Client: The target is flavin adenine dinucleotide synthase from Saccharomycetaceae, possibly just one domain of it, and the binder is a 70-residue minibinder.
Target sequence: MQLSKAAEMCYEITNSYLHIDQKSQIIASTQEAIRLTRKYLLSEIFVRWSPLNGEISFSYNGGKDCQVLLLLYLSCLWEYFFIKAQNSQFDFEFQSFPMQRLPTVFIDQEETFPTLENFVLETSERYCLSLYESQRQSGASVNMADAFRDFIKIYPETEAIVIGIRHTDPFGEALKPIQRTDSNWPDFMRLQPLLHWDLTNIWSFLLYSNEPICGLYGKGFTSIGGINNSLPNPHLRKDSNNPALHFEWEIIHAFGKDAEGERSSAINTSPISVVDKERFSKYHDNYYPGWYLVDDTLERAGRIKN
Starting binder, our first baseline: MTPEEEAEKEYEEVKENLEKAKTLREKVLLAIDFALFVRKLIAKSGPKSFYRKFRFNIDGKEYEQIFYLN

Computed backbone of the complex, before any changes:
Amino acid sequence: MQLSKAAEMCYEITNSYLHIDQKSQIIASTQEAIRLTRKYLLSEIFVRWSPLNGEISFSYNGGKDCQVLLLLYLSCLWEYFFIKAQNSQFDFEFQSFPMQRLPTVFIDQEETFPTLENFVLETSERYCLSLYESQRQSGASVNMADAFRDFIKIYPETEAIVIGIRHTDPFGEALKPIQRTDSNWPDFMRLQPLLHWDLTNIWSFLLYSNEPICGLYGKGFTSIGGINNSLPNPHLRKDSNNPALHFEWEIIHAFGKDAEGERSSAINTSPISVVDKERFSKYHDNYYPGWYLVDDTLERAGRIKN
Amino acid sequence: MTPEEEAEKEYEEVKENLEKAKTLREKVLLAIDFALFVRKLIAKSGPKSFYRKFRFNIDGKEYEQIFYLN
Repeated sequence: MQLSKAAEMCYEITNSYLHIDQKSQIIASTQEAIRLTRKYLLSEIFVRWSPLNGEISFSYNGGKDCQVLLLLYLSCLWEYFFIKAQNSQFDFEFQSFPMQRLPTVFIDQEETFPTLENFVLETSERYCLSLYESQRQSGASVNMADAFRDFIKIYPETEAIVIGIRHTDPFGEALKPIQRTDSNWPDFMRLQPLLHWDLTNIWSFLLYSNEPICGLYGKGFTSIGGINNSLPNPHLRKDSNNPALHFEWEIIHAFGKDAEGERSSAINTSPISVVDKERFSKYHDNYYPGWYLVDDTLERAGRIKN
Repeated sequence: MTPEEEAEKEYEEVKENLEKAKTLREKVLLAIDFALFVRKLIAKSGPKSFYRKFRFNIDGKEYEQIFYLN
């Protein structure tokens, strides 16, 4: 798919969500979250940094949060170039969408699931990402600041990086939407337009989009880190006495049972790799899907220390 | 307002919205978001017994969402 087509598709998805008139409380809350993210991107970020000349790179890891932000970022690029170019108030002279590929960076901090790696490759092709992948020795981990320092050496024009972090992430509470790196990091602006999103906003928008999401989320993961420190969320275990696991979503199961509407009513999760199927054999079918979890305080309960 | 009363109020609004929604995509989203809302409501309110069924008609088919906490 061409980047222009991916951006147009994301604009149409986002715009259709914003124009839902018959809305629940979560739809209304998610519309407000979208509007604020769009305000940061269109009114503050693209005014100050150009998406065209390598000043901005998108940090992408295949996780649910950066997936939401990628869809919104592409939507805002379409709006910025195509719609703003038709407005006489702006000095835009573009006859067509001016970008061929989206500058992106994947920080390979630790060994990850093959399912996630495959998803990142597939989405790189789907959304026309120009993906830089940081270097890591097999079995090792990498300091995040050092990995970004290596990236900046290769792409020294980079002034800002878009990051899908939320206030509920570790050390996220005090973050600001536009914020310089700490003094012991490479010098760039952190662009964090997703901070205000809660887990219900994330799931509502992702599931609405019908865009691919990493298959691990369908297997009970709600936070995906390294292969050695990530498990399905224990609060989603079906046979637990955990109160959060006593809730049944028959309507989702009923959509999955509709043979006439096959795949059109199913959640668009990426395939689980053969290696990961073998790894999960003892946990298979014991967990509700990741989007059953809505309590932000439990989001990382599947993350363990080795 | 009790969690049951809040869920029932939201359910009635969702039913009205379902009848007016124009696409299957919107109708499915309304049902999904209702489930997200009830689960968040119960988690926020703390554990007590909770048992409610909510029925939805989507494009001529009847569906149930069952929330059970004992």
Every structure and effect we discuss is computed, resting on how a structure prediction model rates the interface, and none is measured. I'd be much obliged if you could tell me whether E26N improves the affinity of this binder for the target.

Consultant: No, predicted affinity drops sharply. Glu26 sits on the binder's second helix and packs against the target's Ile20, in a loop. With Asn26 the model no longer settles on a reliable placement for the binder. Asparagine is shorter and uncharged, so it probably covers Ile20 less well. The baseline keeps Glu26.

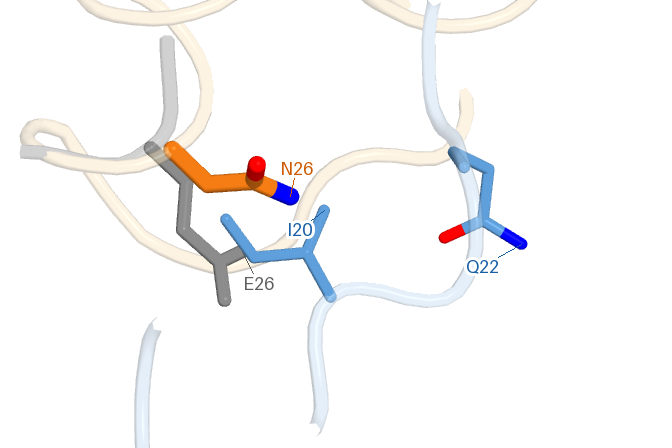
E26N on the binder, with the old side chain in gray, the new one in orange and the target's Ile20 and Gln22 in blue. Each close-up shows one of several predicted models, with close polar atoms joined by dashes; the text follows the consensus of the predictions, so the two can differ.

Client: Does the Y63L + L69V variant hold on to the target more tightly?

Consultant: Seemingly not; its predicted grip loosens badly. Both residues are on the binder's second strand. Tyr63 packs on the target's Ile251, Ala254 and Phe255, while Leu69 has no steady contact. In the variant, neither position has a contact that can be trusted. Leucine is greasy but lacks tyrosine's aromatic ring, which may matter beside Phe255. Since the changes come together, the blame can't be assigned to either.

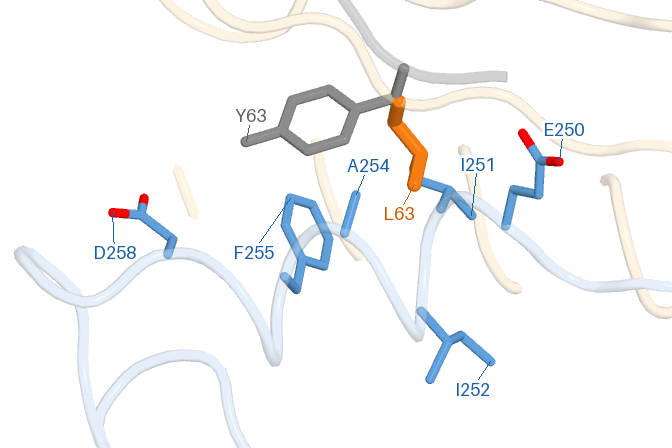
Y63L, with the variant laid onto the earlier design's pose and the target's Glu250, Ile251, Ile252, Ala254, Phe255 and Asp258 drawn.

Client: Is this binder improved by N17E + L36F?

Consultant: It appears not; predicted binding worsens by a wide margin. On the first helix, Asn17 packs on the target's Gln22 and hydrogen-bonds to the backbone of its Lys23. On the second, Leu36 packs on the target's Ser204 and Val294. The model can't place the variant with confidence, so neither contact set has a dependable replacement. Phenylalanine may be too bulky for leucine's place, but this pair can't show which change does the harm.

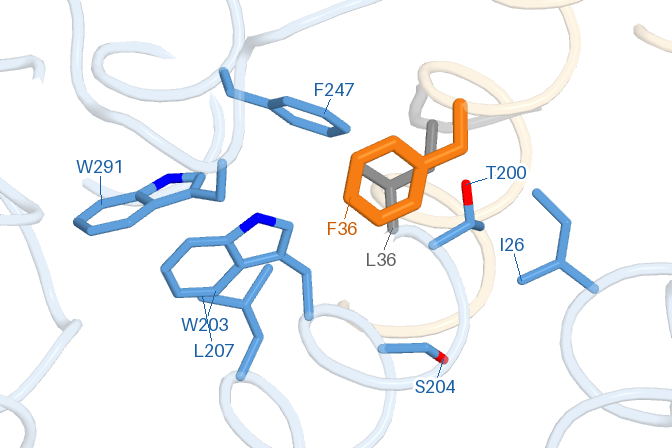
L36F, with the target's Ile26, Thr200, Trp203, Ser204, Leu207, Phe247 and Trp291 drawn.

Client: Is L69K likely to make the binder stickier toward the target?

Consultant: Yes, likely stickier, by a clear step in the prediction. Leu69, near the end of the second strand, has no steady contact with the target; Lys69 only grazes the target's Pro243. Elsewhere, the binder's Ile58 loses its packing on Phe255 and its Lys61 loses a salt bridge with Asp258. The contacts therefore don't explain the gain. Perhaps a charged side chain simply suits this exposed spot better than a greasy one. L69K joins the baseline.

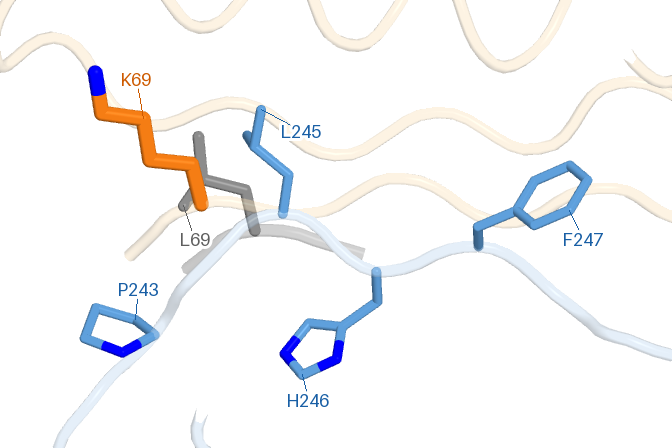
L69K, with the target's Pro243, Leu245, His246 and Phe247 drawn.

Client: On that new baseline, does F37W improve the affinity?

Consultant: No, predicted affinity drops, though not drastically. Phe37, on the second helix, packs on the target's Gln25 and Ile26. Trp37 keeps that packing and adds a hydrogen bond to Gln25. Yet other binder residues lose out: Asn17 its hydrogen bond to the backbone of Lys23, Glu26 its packing on Ile20, and Leu30 its packing on Ile27. Tryptophan's extra bulk may disturb the fit around it. Phe37 stays.

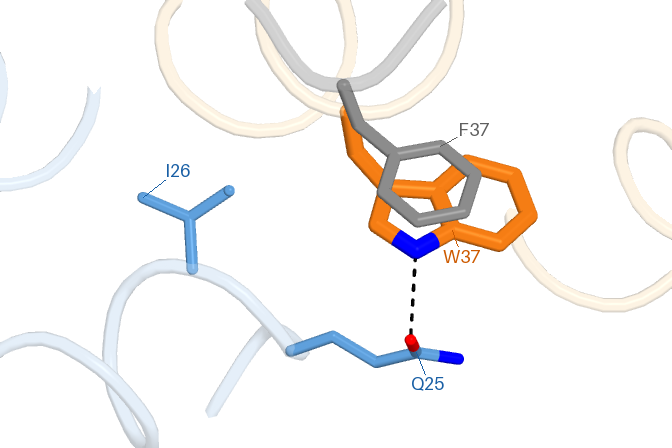
F37W, with the target's Gln25 and Ile26 drawn.

Client: Does the K40R variant hold on more tightly?

Consultant: Seemingly not; its predicted grip loosens somewhat. Lys40, further along the second helix, forms a salt bridge with the target's Asp198. Arg40 keeps it, and also packs on and hydrogen-bonds to the target's Thr200. On contacts alone this should be an improvement, so they don't account for the result. Arginine's larger head group may fit less comfortably here. The baseline keeps Lys40.

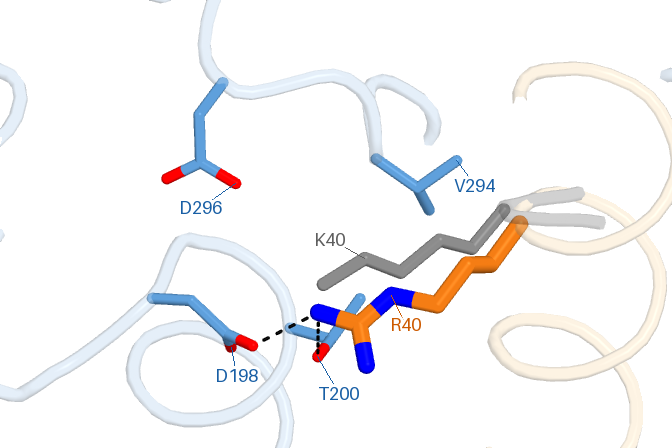
K40R, with the target's Asp198, Thr200, Val294 and Asp296 drawn.

Client: Is the binder improved by A31E + R39H?

Consultant: It appears not; predicted binding worsens greatly. Both positions are on the second helix. Ala31 lightly touches the target's Ile251. Arg39 does far more: it hydrogen-bonds to the backbone of the target's Leu245 and Tyr292 and packs on both, as well as on Phe247. The variant has no trustworthy pose. Histidine is shorter than arginine and probably can't span the same contacts, but glutamate beside Ile251 could also be at fault.

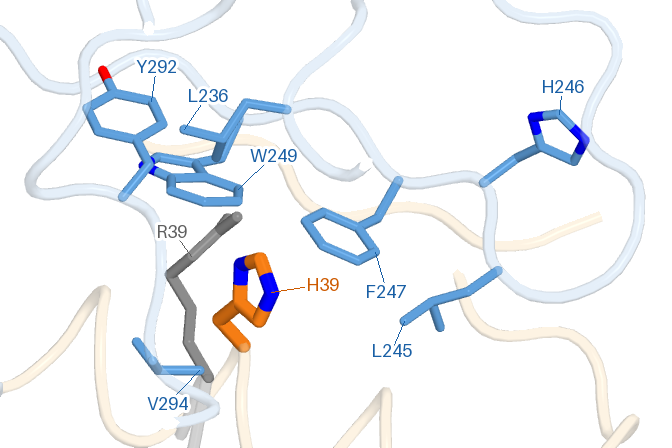
R39H, with the target's Leu236, Leu245, His246, Phe247, Trp249, Tyr292 and Val294 drawn.

Client: Is L24K + N70E likely to make it stickier?

Consultant: No, likely much less sticky. Leu24, at the start of the second helix, brushes the target's Ala254; Asn70, the binder's final residue, has no steady contact. Once both change, the model finds no convincing placement. A charged lysine is a poor match for a greasy neighbor such as Ala254, which may be part of the reason. The pair leaves each change's share open.

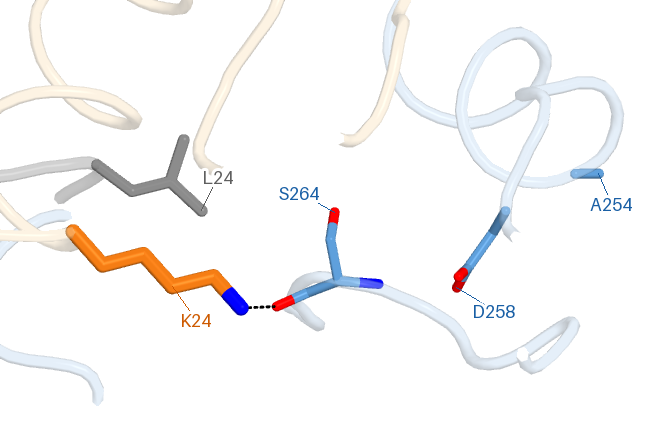
L24K, with the target's Ala254, Asp258 and Ser264 drawn.

Client: I'd like to know whether E64F improves the affinity.

Consultant: No, predicted affinity falls steeply. Glu64, on the second strand, makes only slight contact with the target's Glu248 and Glu250. Phe64 removes a negative charge from an acidic neighborhood, yet the pose becomes unreliable. A large greasy ring may have nothing suitable to pack against there. The baseline keeps Glu64.

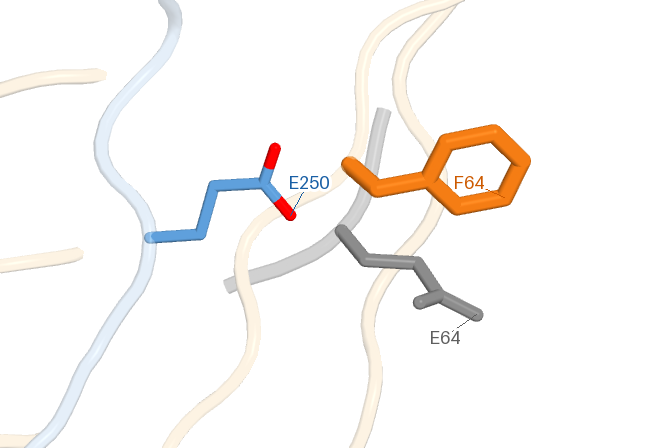
E64F, with the target's Glu250 drawn.

Client: Does N17E, this time alone, give a tighter hold?

Consultant: Seemingly not; the predicted grip is far weaker. Asn17 still packs on the target's Gln22 and hydrogen-bonds to the backbone of Lys23, and Glu17 leaves the model without a confident pose. So this change is damaging even without L36F, whose own effect remains unknown. A full negative charge is probably harder to accommodate against this loop than a neutral side chain, despite Lys23 being close.

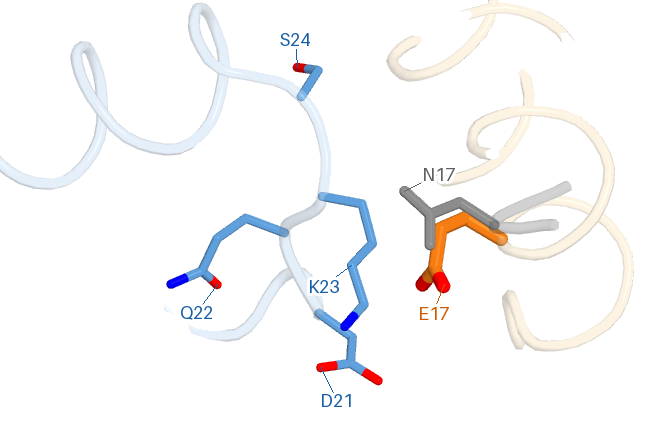
N17E, with the target's Asp21, Gln22, Lys23 and Ser24 drawn.

Client: Is the binder improved by R25D?

Consultant: It appears not; predicted binding worsens severely. Arg25, early in the second helix, packs on the target's Tyr208 and hydrogen-bonds to the backbone of Tyr208 and Ser209, at the end of a target helix. No reliable contact survives with Asp25. Aspartate is much shorter and carries the opposite charge, so it probably can't do arginine's job.

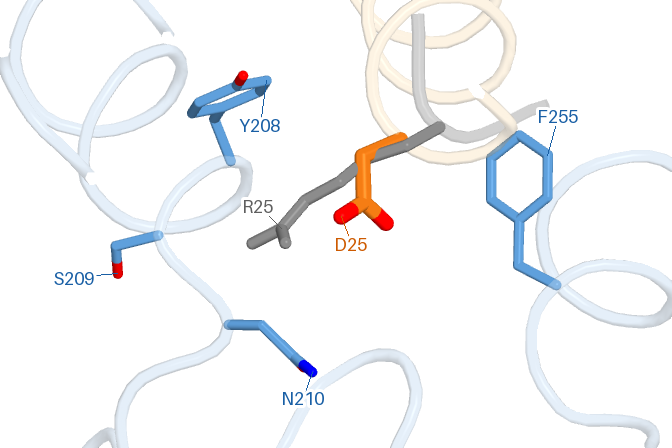
R25D, with the target's Tyr208, Ser209, Asn210 and Phe255 drawn.

Client: Would R25Y at the same position make it stickier?

Consultant: No, likely far less sticky. The same arginine contacts with Tyr208 and Ser209 are at stake, and again the model can't settle the binder. Tyrosine offers size and an aromatic ring, but not arginine's positive charge, which seems to be what this spot needs. Arg25 stays.

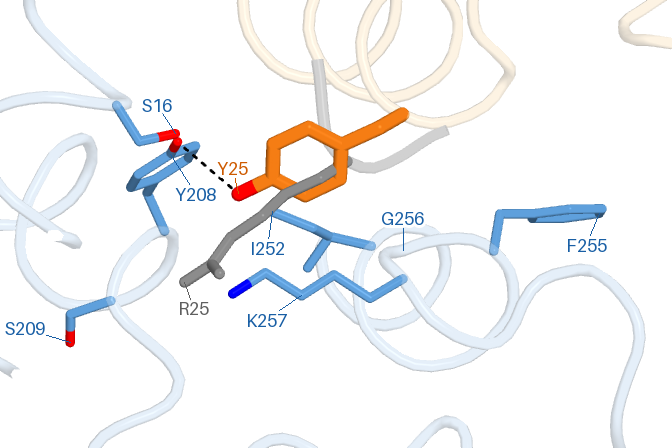
R25Y, with the target's Ser16, Tyr208, Ser209, Ile252, Phe255, Gly256 and Lys257 drawn.

Client: Does N70M improve the affinity?

Consultant: No, predicted affinity drops heavily. Asn70 has no steady contact with the target, and Met70 gains none that can be trusted. The contacts give no explanation for so large an effect. The baseline keeps Asn70.

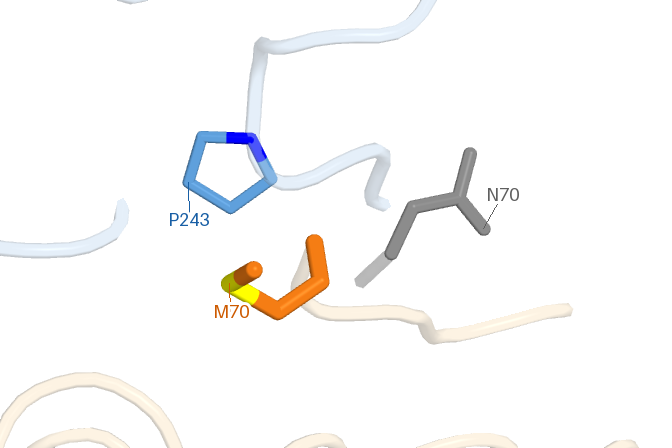
N70M, with the target's Pro243 drawn.

Client: Does the N17M + E64K variant hold on more tightly?

Consultant: Seemingly yes, and by a large predicted margin. Met17 gives up asparagine's hydrogen bond to the backbone of Lys23 but packs on the target's Gln22, Lys23 and Ser24. Lys64 only skims the target's Glu248, where Glu64 had grazed both Glu248 and Glu250. A positive charge should suit those acidic residues better than a negative one. How the gain divides between the two changes is unknown. Both join L69K in the baseline.

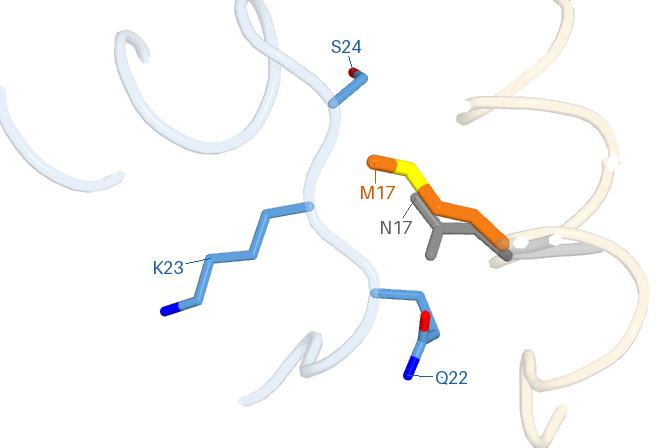
N17M, with the target's Gln22, Lys23 and Ser24 drawn.

Client: Is the binder improved by P47I?

Consultant: It appears so; predicted binding is plainly better. Position 47 is in a loop of the binder and touches nothing on the target, before or after. The one gain is elsewhere, where the binder's Lys40 now also packs on the target's Thr200. That hardly explains the result; the change may act through the binder's own shape, since proline is unusually rigid. P47I is carried forward.

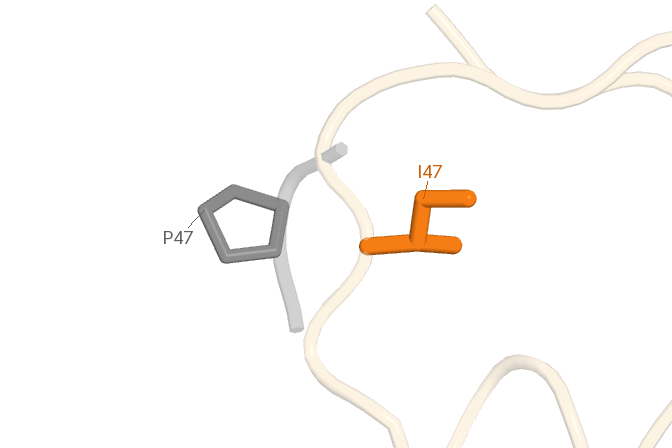
P47I, with the old binder laid onto the new pose and no target residue close enough to be drawn.

Client: Which design is the best overall, then?

Consultant: The one carrying N17M + P47I + E64K + L69K. It is predicted to bind far better than the starting design, and its modelled interface is confident.
Best design: MTPEEEAEKEYEEVKEMLEKAKTLREKVLLAIDFALFVRKLIAKSGIKSFYRKFRFNIDGKEYKQIFYKN

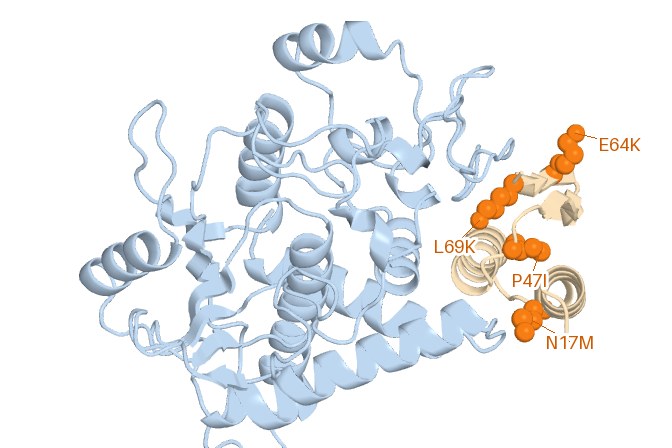
The whole final complex, with the target in pale blue, the binder in pale orange and the side chains that differ from the start as orange spheres.

Client: What does this target want from a binder?

Consultant: Above all, the predictions favor a well-fitted second helix. Its greasy face, Leu29, Leu30, Leu36 and Phe37, covers the target's Tyr17, Ile26, Ile27, Tyr208 and Val294. Keep phenylalanine at 37, since tryptophan scores worse despite an extra hydrogen bond.

Around that face, particular polar side chains matter. Position 25 favors arginine, with aspartate and tyrosine both failing badly. Position 26 favors glutamate over asparagine, and position 40 favors lysine over arginine opposite Asp198. Arg39 is best kept, though its replacement was only tried alongside A31E.

On the first helix, position 17 should avoid glutamate. Methionine looks promising against Gln22, Lys23 and Ser24, but it came with E64K. At 64, near Glu248, lysine is the better bet and phenylalanine one to avoid.

Lastly, don't treat residues without contacts as free to change. Lysine at 69 and isoleucine at 47 are predicted to help, while methionine at 70 is predicted to do great harm, and the contacts explain none of these.